Design review of a helical minibinder against an ABM domain-containing protein

Target, an ABM domain-containing protein: MTAVQFVLIIHDVADYDAWKAVFDDAASLRRDAGELSYQVLCDDTDPNRVVHFSQWRSLAEARNFFESERLVEIRAHAGVESPAFLYLNQRASGDLRRSPTSLGVGAGRKQCAVEPGG

Starting binder, 79 residues: SEREREIARLSKRRRKNEAHLRLVRSIRSLAQEKLAELEDQDSPQAREYRQAISRQQQYERAAEEDQREVIRRLRELES

In silico complex, binder last:
């Protein structure tokens, strides 16, 4: 029914814990702009290479937030260089865990694999 | 030398504090603007903005105090 749309942001941070504290306090700003849920991920070999993967009400709202002059200025002022942004439409999702109680009848899952927050 | 290594550690800490302070101040300023725009200052949204602003102010004060100490120590080592 509702389109499932995501933003994926990859950027390097100087100090993860300092960045995360500010990221957490910006949650109200992002929610009010249209962010529904998020995951924060780190590269397994570089904990300061951070991925912010989020679900949004719409990509138009996400672009309006992240590409606003104010947010561009904040990132530049904070020393975040060359972030990579992907604005994404979900095309498919799935759960590949087996269900020991499901014996072939409707075994395929129809739920979205995207998790809120985290 | 030990003196040179300490100068390097303190210089790195100074730069990290500068970046952190810029980010914290920017987010706090934006949250303050959004809070001022809300019609209902008793709303759940307004309370959330005030809480975030308060935490950012705490981070600012801590980082400013640390930065003053870092700068003081660098001046001593470089004099």
């Amino acid at each position: 029914m509702t389109a499932v749309q995501f933003v994926l942001i990859i950027h390097d941070v100087a100090d993860y814990d300092a960045w995360k504290a500010v990221f957490d306090d910006a949650a109200s700003l992002r929610r009010d702009a249209g962010e529904l849920s998020y995951q924060v991920l780190c590269d397994d070999t570089d904990p300061n290479r951070v991925v912010h993967f989020s679900q949004w009400r719409s990509l138009a709202e996400a672009r309006n937030f992240f590409e606003s002059e104010r947010l561009v200025e904040i990132r530049a002022h904070a020393g975040v260089e060359s972030p990579a942004f992907l604005y994404l439409n979900q095309r498919a999702s799935g759960d590949l865990r087996r269900s020991p109680t499901s014996l072939g009848v409707g075994a395929g899952r129809k739920q979205c694999a995207v998790e809120p927050g985290g | 030398s030990e003196r040179e290594r300490e100068i390097a550690r303190l210089s790195k800490r100074r730069r990290k504090n500068e970046a952190h302070l810029r980010l914290v101040r920017s987010i706090r300023s934006l949250a303050q603007e959004k809070l001022a725009e809300l019609e209902d200052q008793d709303s759940p949204q307004a309370r959330e903005y005030r809480q975030a602003i308060s935490r950012q102010q705490q981070y600012e004060r801590a980082a400013e105090e640390d930065q003053r100490e870092v700068i003081r120590r660098l001046r001593e080592l470089e004099s």

The site is mostly helical. Target Val22, Leu29, Ile74 and Ala78 offer a nonpolar surface to the binder's first helix, while target Asp25, Ser28, Arg31 and Asp32 form a polar edge facing the second. All structures and outcomes here are computed predictions, with no experimental confirmation. Each mutant is made from, and compared with, the best design so far, called the parent.

1. S26N changes a serine resting against target Ile74, and Y49I replaces a tyrosine that lies on target Ser28 and Leu29 and hydrogen-bonds to Asp32. If these edits are introduced, the predicted verdict for binding is severe impairment, so the parent stays. The mutant cannot be placed reliably on the target. Isoleucine's inability to make the tyrosine's hydrogen bond may contribute.

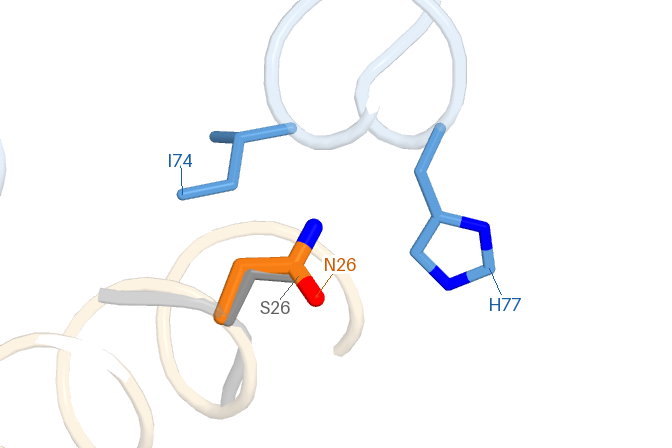
S26N laid onto the parent's pose, with the old side chain gray, the new one orange, and target Ile74 and His77 blue. Each close-up shows one of several predicted models, with close polar atoms joined by dashes; the text follows the consensus of the predictions, so the two can differ.

2. L23M alters a leucine touching target Val22 and Ala78, while V24L enlarges a valine that only grazes target Val22. The entry for this mutant reads: much weaker predicted binder, not kept. No dependable bound arrangement emerges. Flexible methionine may fit the patch less well than leucine, or the neighboring bulk may interfere.

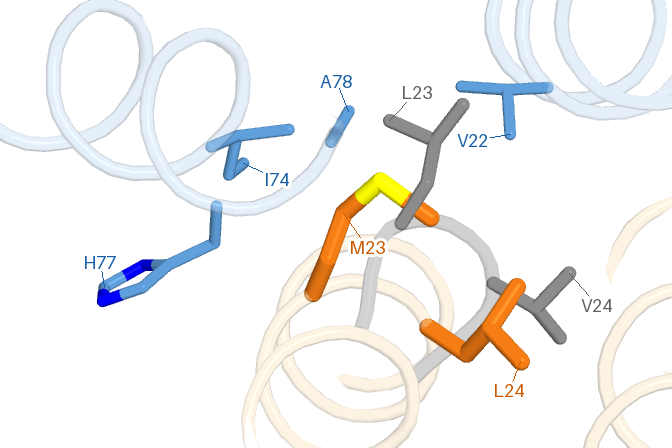
L23M and V24L with target Val22, Ile74, His77 and Ala78.

3. L23F puts a ring in place of the same leucine. E48Y replaces a glutamate that hydrogen-bonds to target Ser28 and forms a salt bridge with target Arg31. The pair is flagged as probably looser than the parent in the prediction, and is dropped. Its contacts are uncertain, but lost charge pairing and aromatic crowding are both plausible causes.

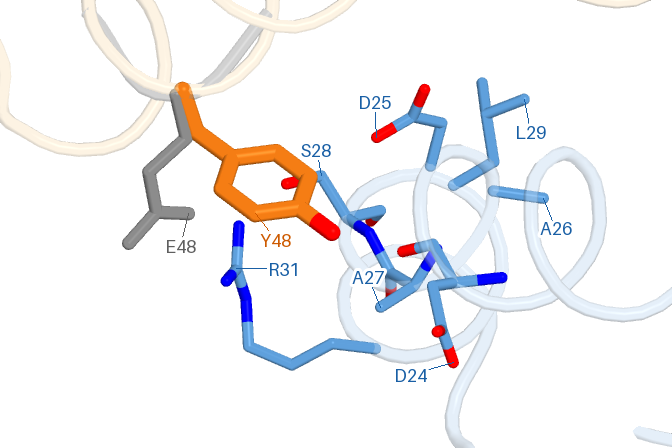
E48Y laid onto the parent's pose, near target Asp25, Ser28, Leu29 and Arg31.

4. R55F and Q56L replace two partners of target Asp25, a salt-bridging arginine and a hydrogen-bonding glutamine. If both go in, binding is expected to suffer greatly, and the parent stands. The binder finds no well-defined position. The likely trouble is that two oily side chains offer a carboxylate nothing in exchange for the water they displace.

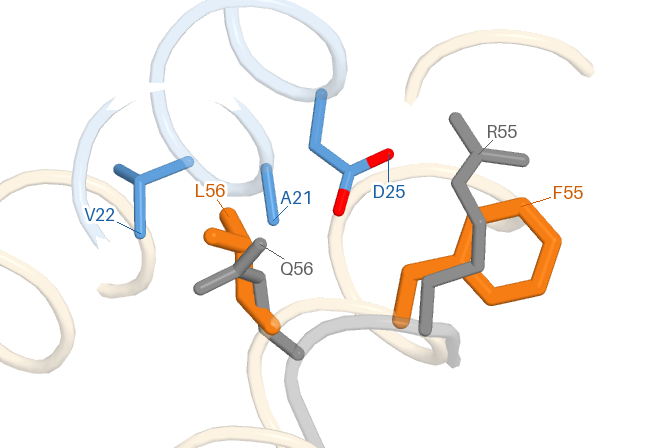
R55F and Q56L with target Ala21, Val22 and Asp25.

5. I27N changes an isoleucine contacting target Val22, Ala26 and Ile74, and Q56S shortens the glutamine bonded to target Asp25. This mutant is entered as an impaired binder by prediction and is set aside. Its placement is unresolved. Asparagine may be too polar for that surface, and serine may not reach the aspartate.

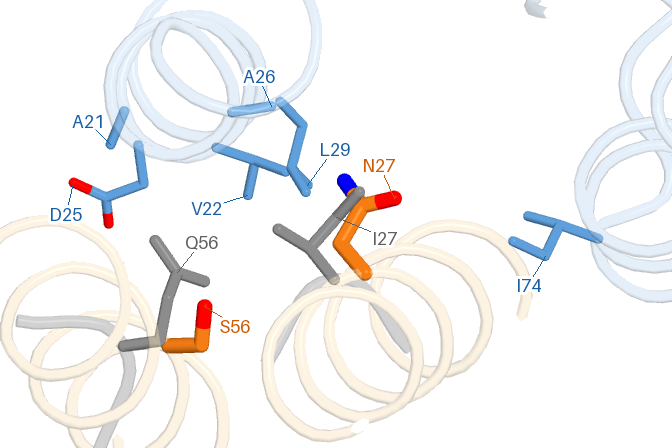
I27N and Q56S with target Val22, Asp25, Ala26 and Ile74.

6. A19E adds charge at an alanine that scarcely reaches target Ala78, while E48L removes the glutamate paired with target Ser28 and Arg31. The prediction flags these edits as probably far looser than the parent, which remains. There is no trustworthy complex to inspect, though leucine cannot keep the salt bridge, and that may be part of the cost.

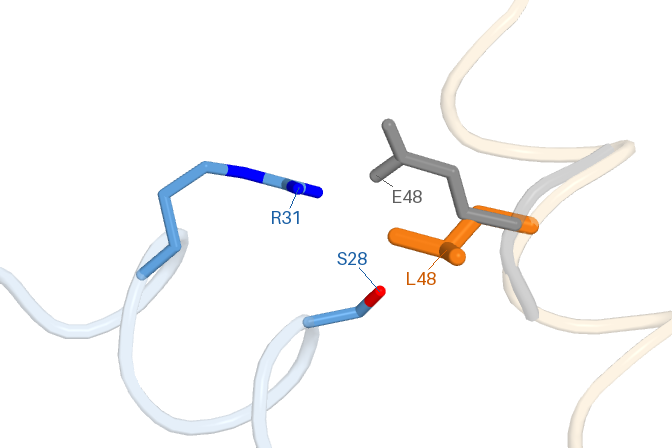
E48L laid onto the parent's pose, beside target Ser28 and Arg31.

7. I27V trims the isoleucine lying against target Val22, Ala26 and Ile74, and Y59K replaces a tyrosine resting on target Ala21. If these edits are made, the predicted verdict is a large improvement, and the mutant becomes the parent. Binder Val27 keeps only target Val22, while binder Lys59 lies along target Ala21 and Val22 and forms a salt bridge with Asp25. Binder Leu23 also gains target Trp19, and binder Ala31 gains target Leu29. The added charge pair and a closer seating of the first helix could both help.

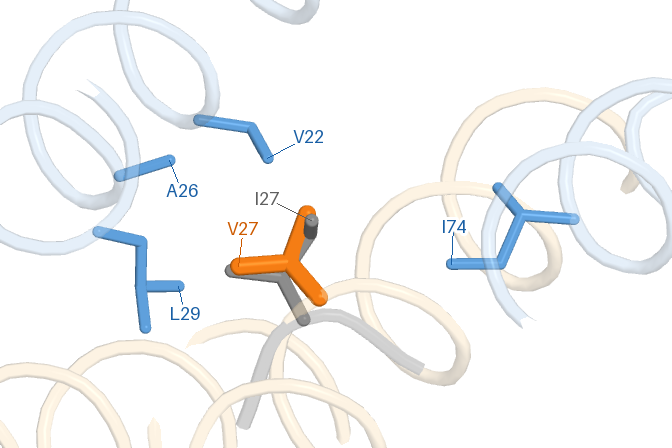
I27V with target Val22, Ala26, Leu29 and Ile74.

8. L30F enlarges a leucine touching target Leu29 and Arg70, and R55E reverses the charge of the arginine paired with target Asp25. The entry here is a greatly impaired predicted binder, and neither edit is kept. No reliable docking results. Glutamate probably repels the aspartate, and the rigid ring may not fit the leucine's space.

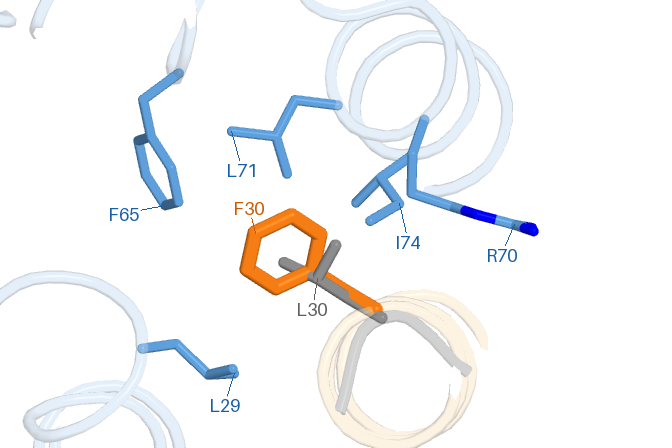
L30F laid onto the parent's pose, among target Leu29, Phe65, Arg70, Leu71 and Ile74.

9. A31R replaces an alanine against target Leu29, E48I the glutamate bridging to target Arg31, and K59F the lysine bridging to target Asp25. The trio is flagged as probably much looser than the parent when modelled, and is discarded. The bound geometry is uncertain. Giving up both salt bridges is a plausible cause, as is forcing a long charged residue against a leucine.

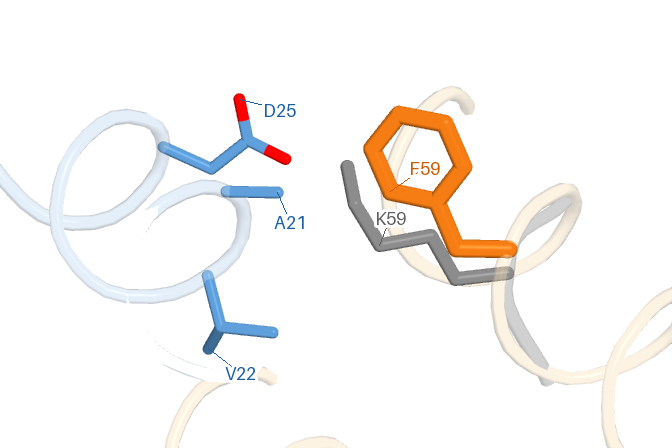
K59F laid onto the parent's pose, near target Ala21, Val22 and Asp25.

10. R22V replaces an arginine that touches target His77 and Ala78 and hydrogen-bonds to the His77 backbone. V27I enlarges the valine on target Val22, and A31W the alanine on target Leu29. If all three are introduced, the computed verdict is severe impairment, so the parent holds. Binder Val22 still touches target His77, binder Ile27 regains target Ile74, and binder Trp31 spreads over target Ala26, Ser28 and Leu29. However, binder Leu23 loses target Trp19, binder Tyr49 loses target Leu29, and binder Ser29 loses its hydrogen bond to target Arg70. The added bulk may make its own contacts at its neighbors' expense.

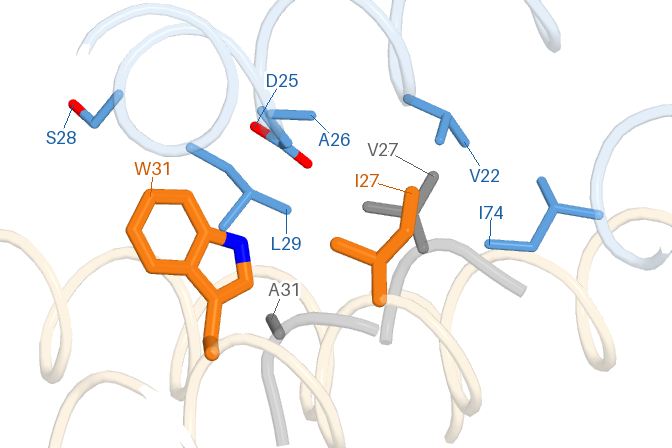
A31W and V27I with target Val22, Ala26, Ser28, Leu29 and Ile74.

11. R22L replaces that same arginine at target His77 and Ala78, and S26V changes the serine on target Ile74. This mutant's entry reads: improved predicted binder, adopted as the parent. Binder Leu22 touches target His77 without the backbone bond, and binder Val26 stays on target Ile74. Binder Lys16 gains target Ala14 and binder Val27 gains target Ala26, while binder Leu30 leaves target Arg70. Valine probably suits its nonpolar neighbor better than serine does, although neither edit is tested alone.

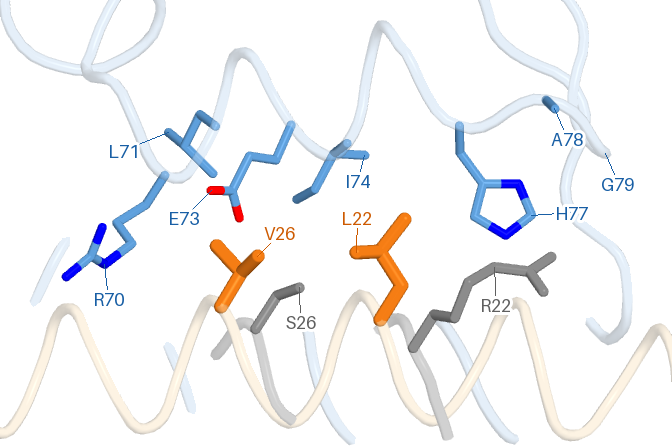
R22L and S26V with target Ile74, His77 and Ala78.

12. H20F replaces a histidine on target Ala18, and A52T an alanine just brushing target Asp25. The pair is flagged as probably indistinguishable from the parent in predicted binding, and is not carried forward. Binder Phe20 touches target Ala18 and Val22, and binder Thr52 hydrogen-bonds to the backbone of target Asp25, but binder Lys59 loses target Val22. The gains and the loss may cancel, or each may matter little.

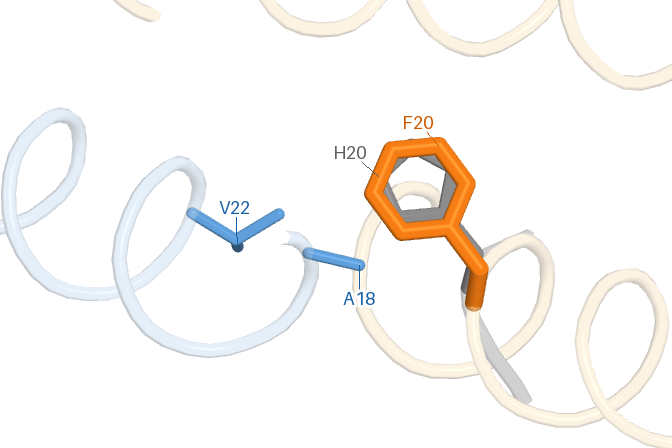
H20F with target Ala18 and Val22.

13. L22R restores arginine where leucine touches target His77, S29A removes a serine hydrogen-bonded to target Arg70, and A52T again changes the alanine near target Asp25. If these are combined, the expected verdict for binding is improvement, and this mutant takes over as parent. Binder Arg22 now lies on target Ala78 and Gly79, binder Ala29 meets target Ile74, and binder Thr52 bonds to the target Asp25 backbone. Binder Val26 adds target Arg75 and Val80, and binder Leu30 adds target Leu71, though binder Val27 loses target Ala26. The first helix seems to settle into broader packing, which may outweigh the serine's hydrogen bond.

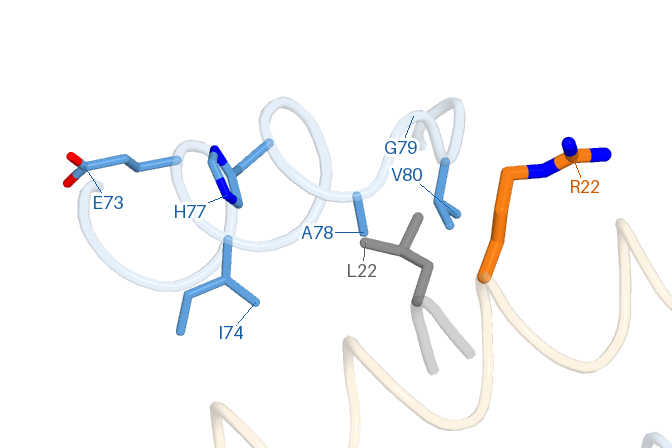
L22R with target His77, Ala78, Gly79 and Val80.

14. V26E puts a charge where valine sits among target Ile74, Arg75 and Val80. E48Q neutralizes the glutamate that pairs with target Arg31 but lies near the like-charged target Asp32. The entry is an impaired binder by prediction, and the parent is retained. Binder Glu26 keeps only target Ile74, and the contacts of binder Arg22, Ala29 and Leu30 with target Gly79, Ile74 and Leu71, respectively, disappear. Binder Gln48 hydrogen-bonds to target Arg31. Thinner packing and the lost salt bridge may both count.

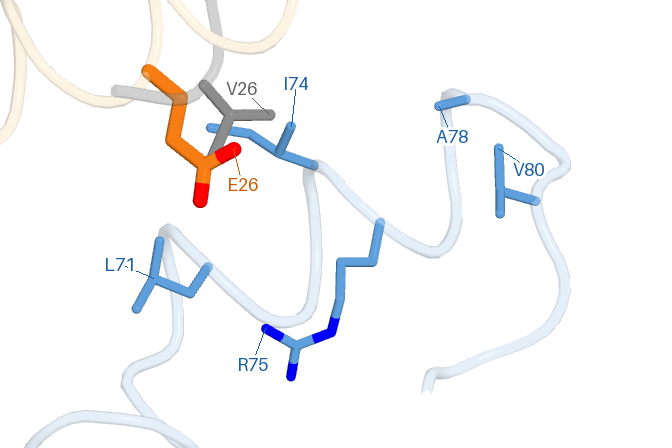
V26E with target Leu71, Ile74, Arg75 and Val80.

15. V26S returns that valine to serine, E48D shortens the glutamate at target Ser28 and Arg31, and T52A removes the threonine bonded to the target Asp25 backbone. The set is flagged as probably looser than the parent in the prediction, and is left behind. Binder Asp48 keeps the salt bridge, and binder Arg55 regains one with target Asp25. Yet binder Ser26 touches only target Ile74, and binder Ala52 hardly reaches target Asp25. With charge pairing preserved, lost packing or the missing backbone bond is the likelier cause.

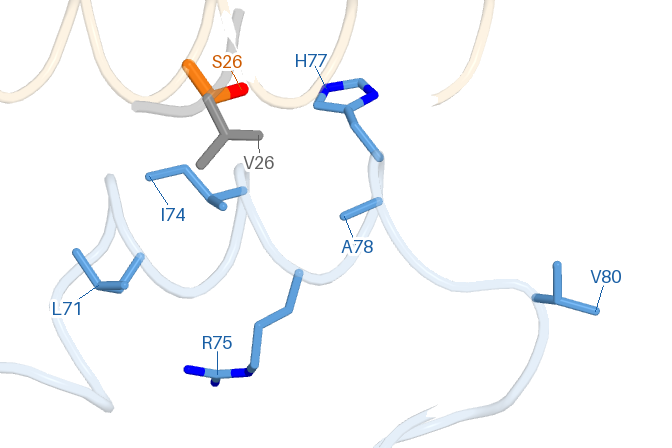
V26S with target Ile74, Arg75, His77 and Val80.

16. V27K replaces the valine on target Val22, L30W the leucine among target Leu29, Phe65 and Leu71, and K34V a lysine lying against target Leu29. If these edits are introduced, predicted binding falls sharply, and the parent is unchanged. No convincing placement is found. A charge facing nonpolar surface and an oversized ring could each disturb the first helix's fit.

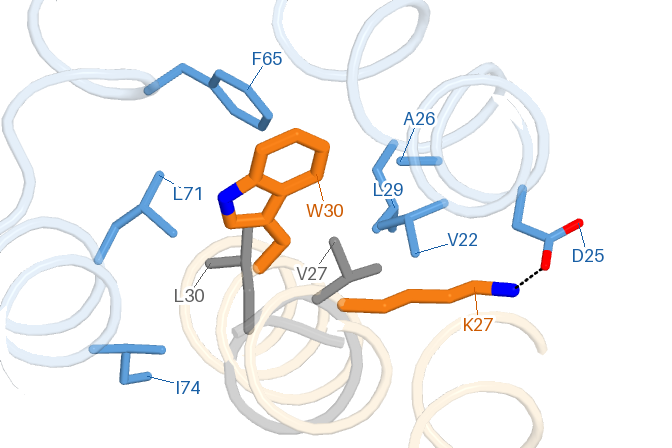
L30W and V27K with target Val22, Leu29, Phe65 and Leu71.

17. V27S puts a hydroxyl where valine meets target Val22, and Y49L replaces the tyrosine that covers target Ser28 and Leu29 and hydrogen-bonds to Asp32. The entry for this mutant is a far weaker predicted binder, also not kept. Binder Ser27 only skims the target, and binder Leu49 retains just target Leu29. Binder Lys34 loses target Leu29 and binder Thr52 loses its backbone bond. New polar links, from binder Gln45 to target Asp32 and from binder Arg55 to target Asp25, apparently cannot make up for these losses.

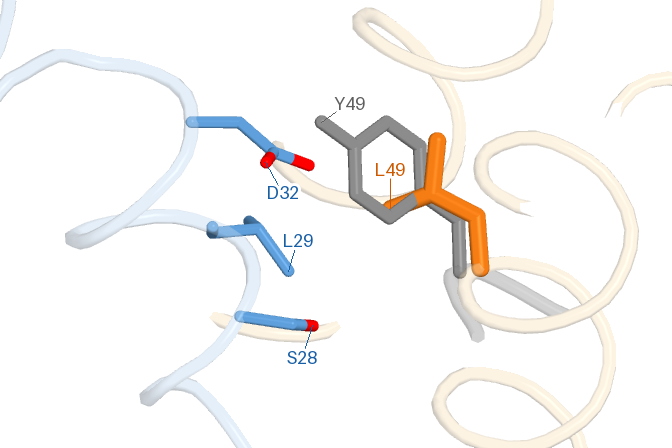
Y49L with target Ser28, Leu29 and Asp32.

The best design overall is mutant 13: SEREREIARLSKRRRKNEAHLRLVRVVRALAQEKLAELEDQDSPQAREYRQTISRQQQKERAAEEDQREVIRRLRELES

It carries S26V, I27V, S29A, A52T and Y59K, with binder position 22 back at arginine. It is predicted to bind far better than the starting design, and its interface is modelled with confidence.

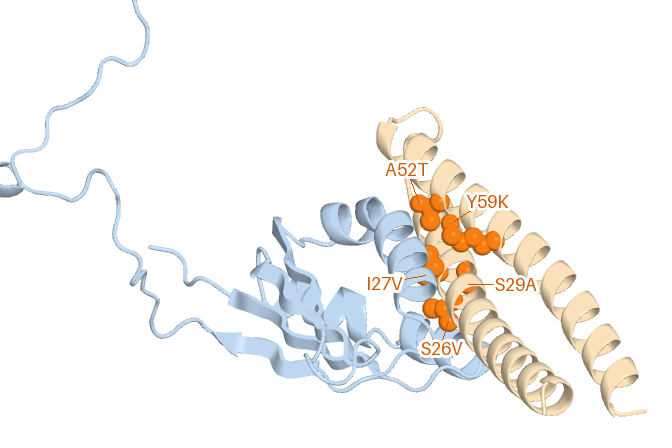
The whole final complex, with the target pale blue, the binder pale orange and the side chains that differ from the start as orange spheres.

On the first helix, the predictions favor compact nonpolar side chains: binder Leu23 on target Trp19 and Val22, binder Val26 on target Ile74, Arg75 and Val80, binder Val27 on target Val22, and binder Leu30 on target Leu29, Phe65 and Leu71. Alanine appears sufficient at binder positions 29 and 31.

On the second helix, they favor complementary partners for the target's polar edge. Binder Thr52, Arg55, Gln56 and Lys59 surround target Asp25 with hydrogen-bond donors and positive charge. Binder Glu48 pairs with target Arg31, and binder Tyr49 combines packing on target Leu29 with a hydrogen bond to target Asp32.

The predictions disfavor mutants with aromatic bulk at binder positions 23, 30 or 31, polar or charged residues at 26 or 27, or nonpolar replacements at 48, 49, 55 or 56. Because every mutant combines edits, these preferences are inferences from recurring patterns, and none establishes the effect of a single residue.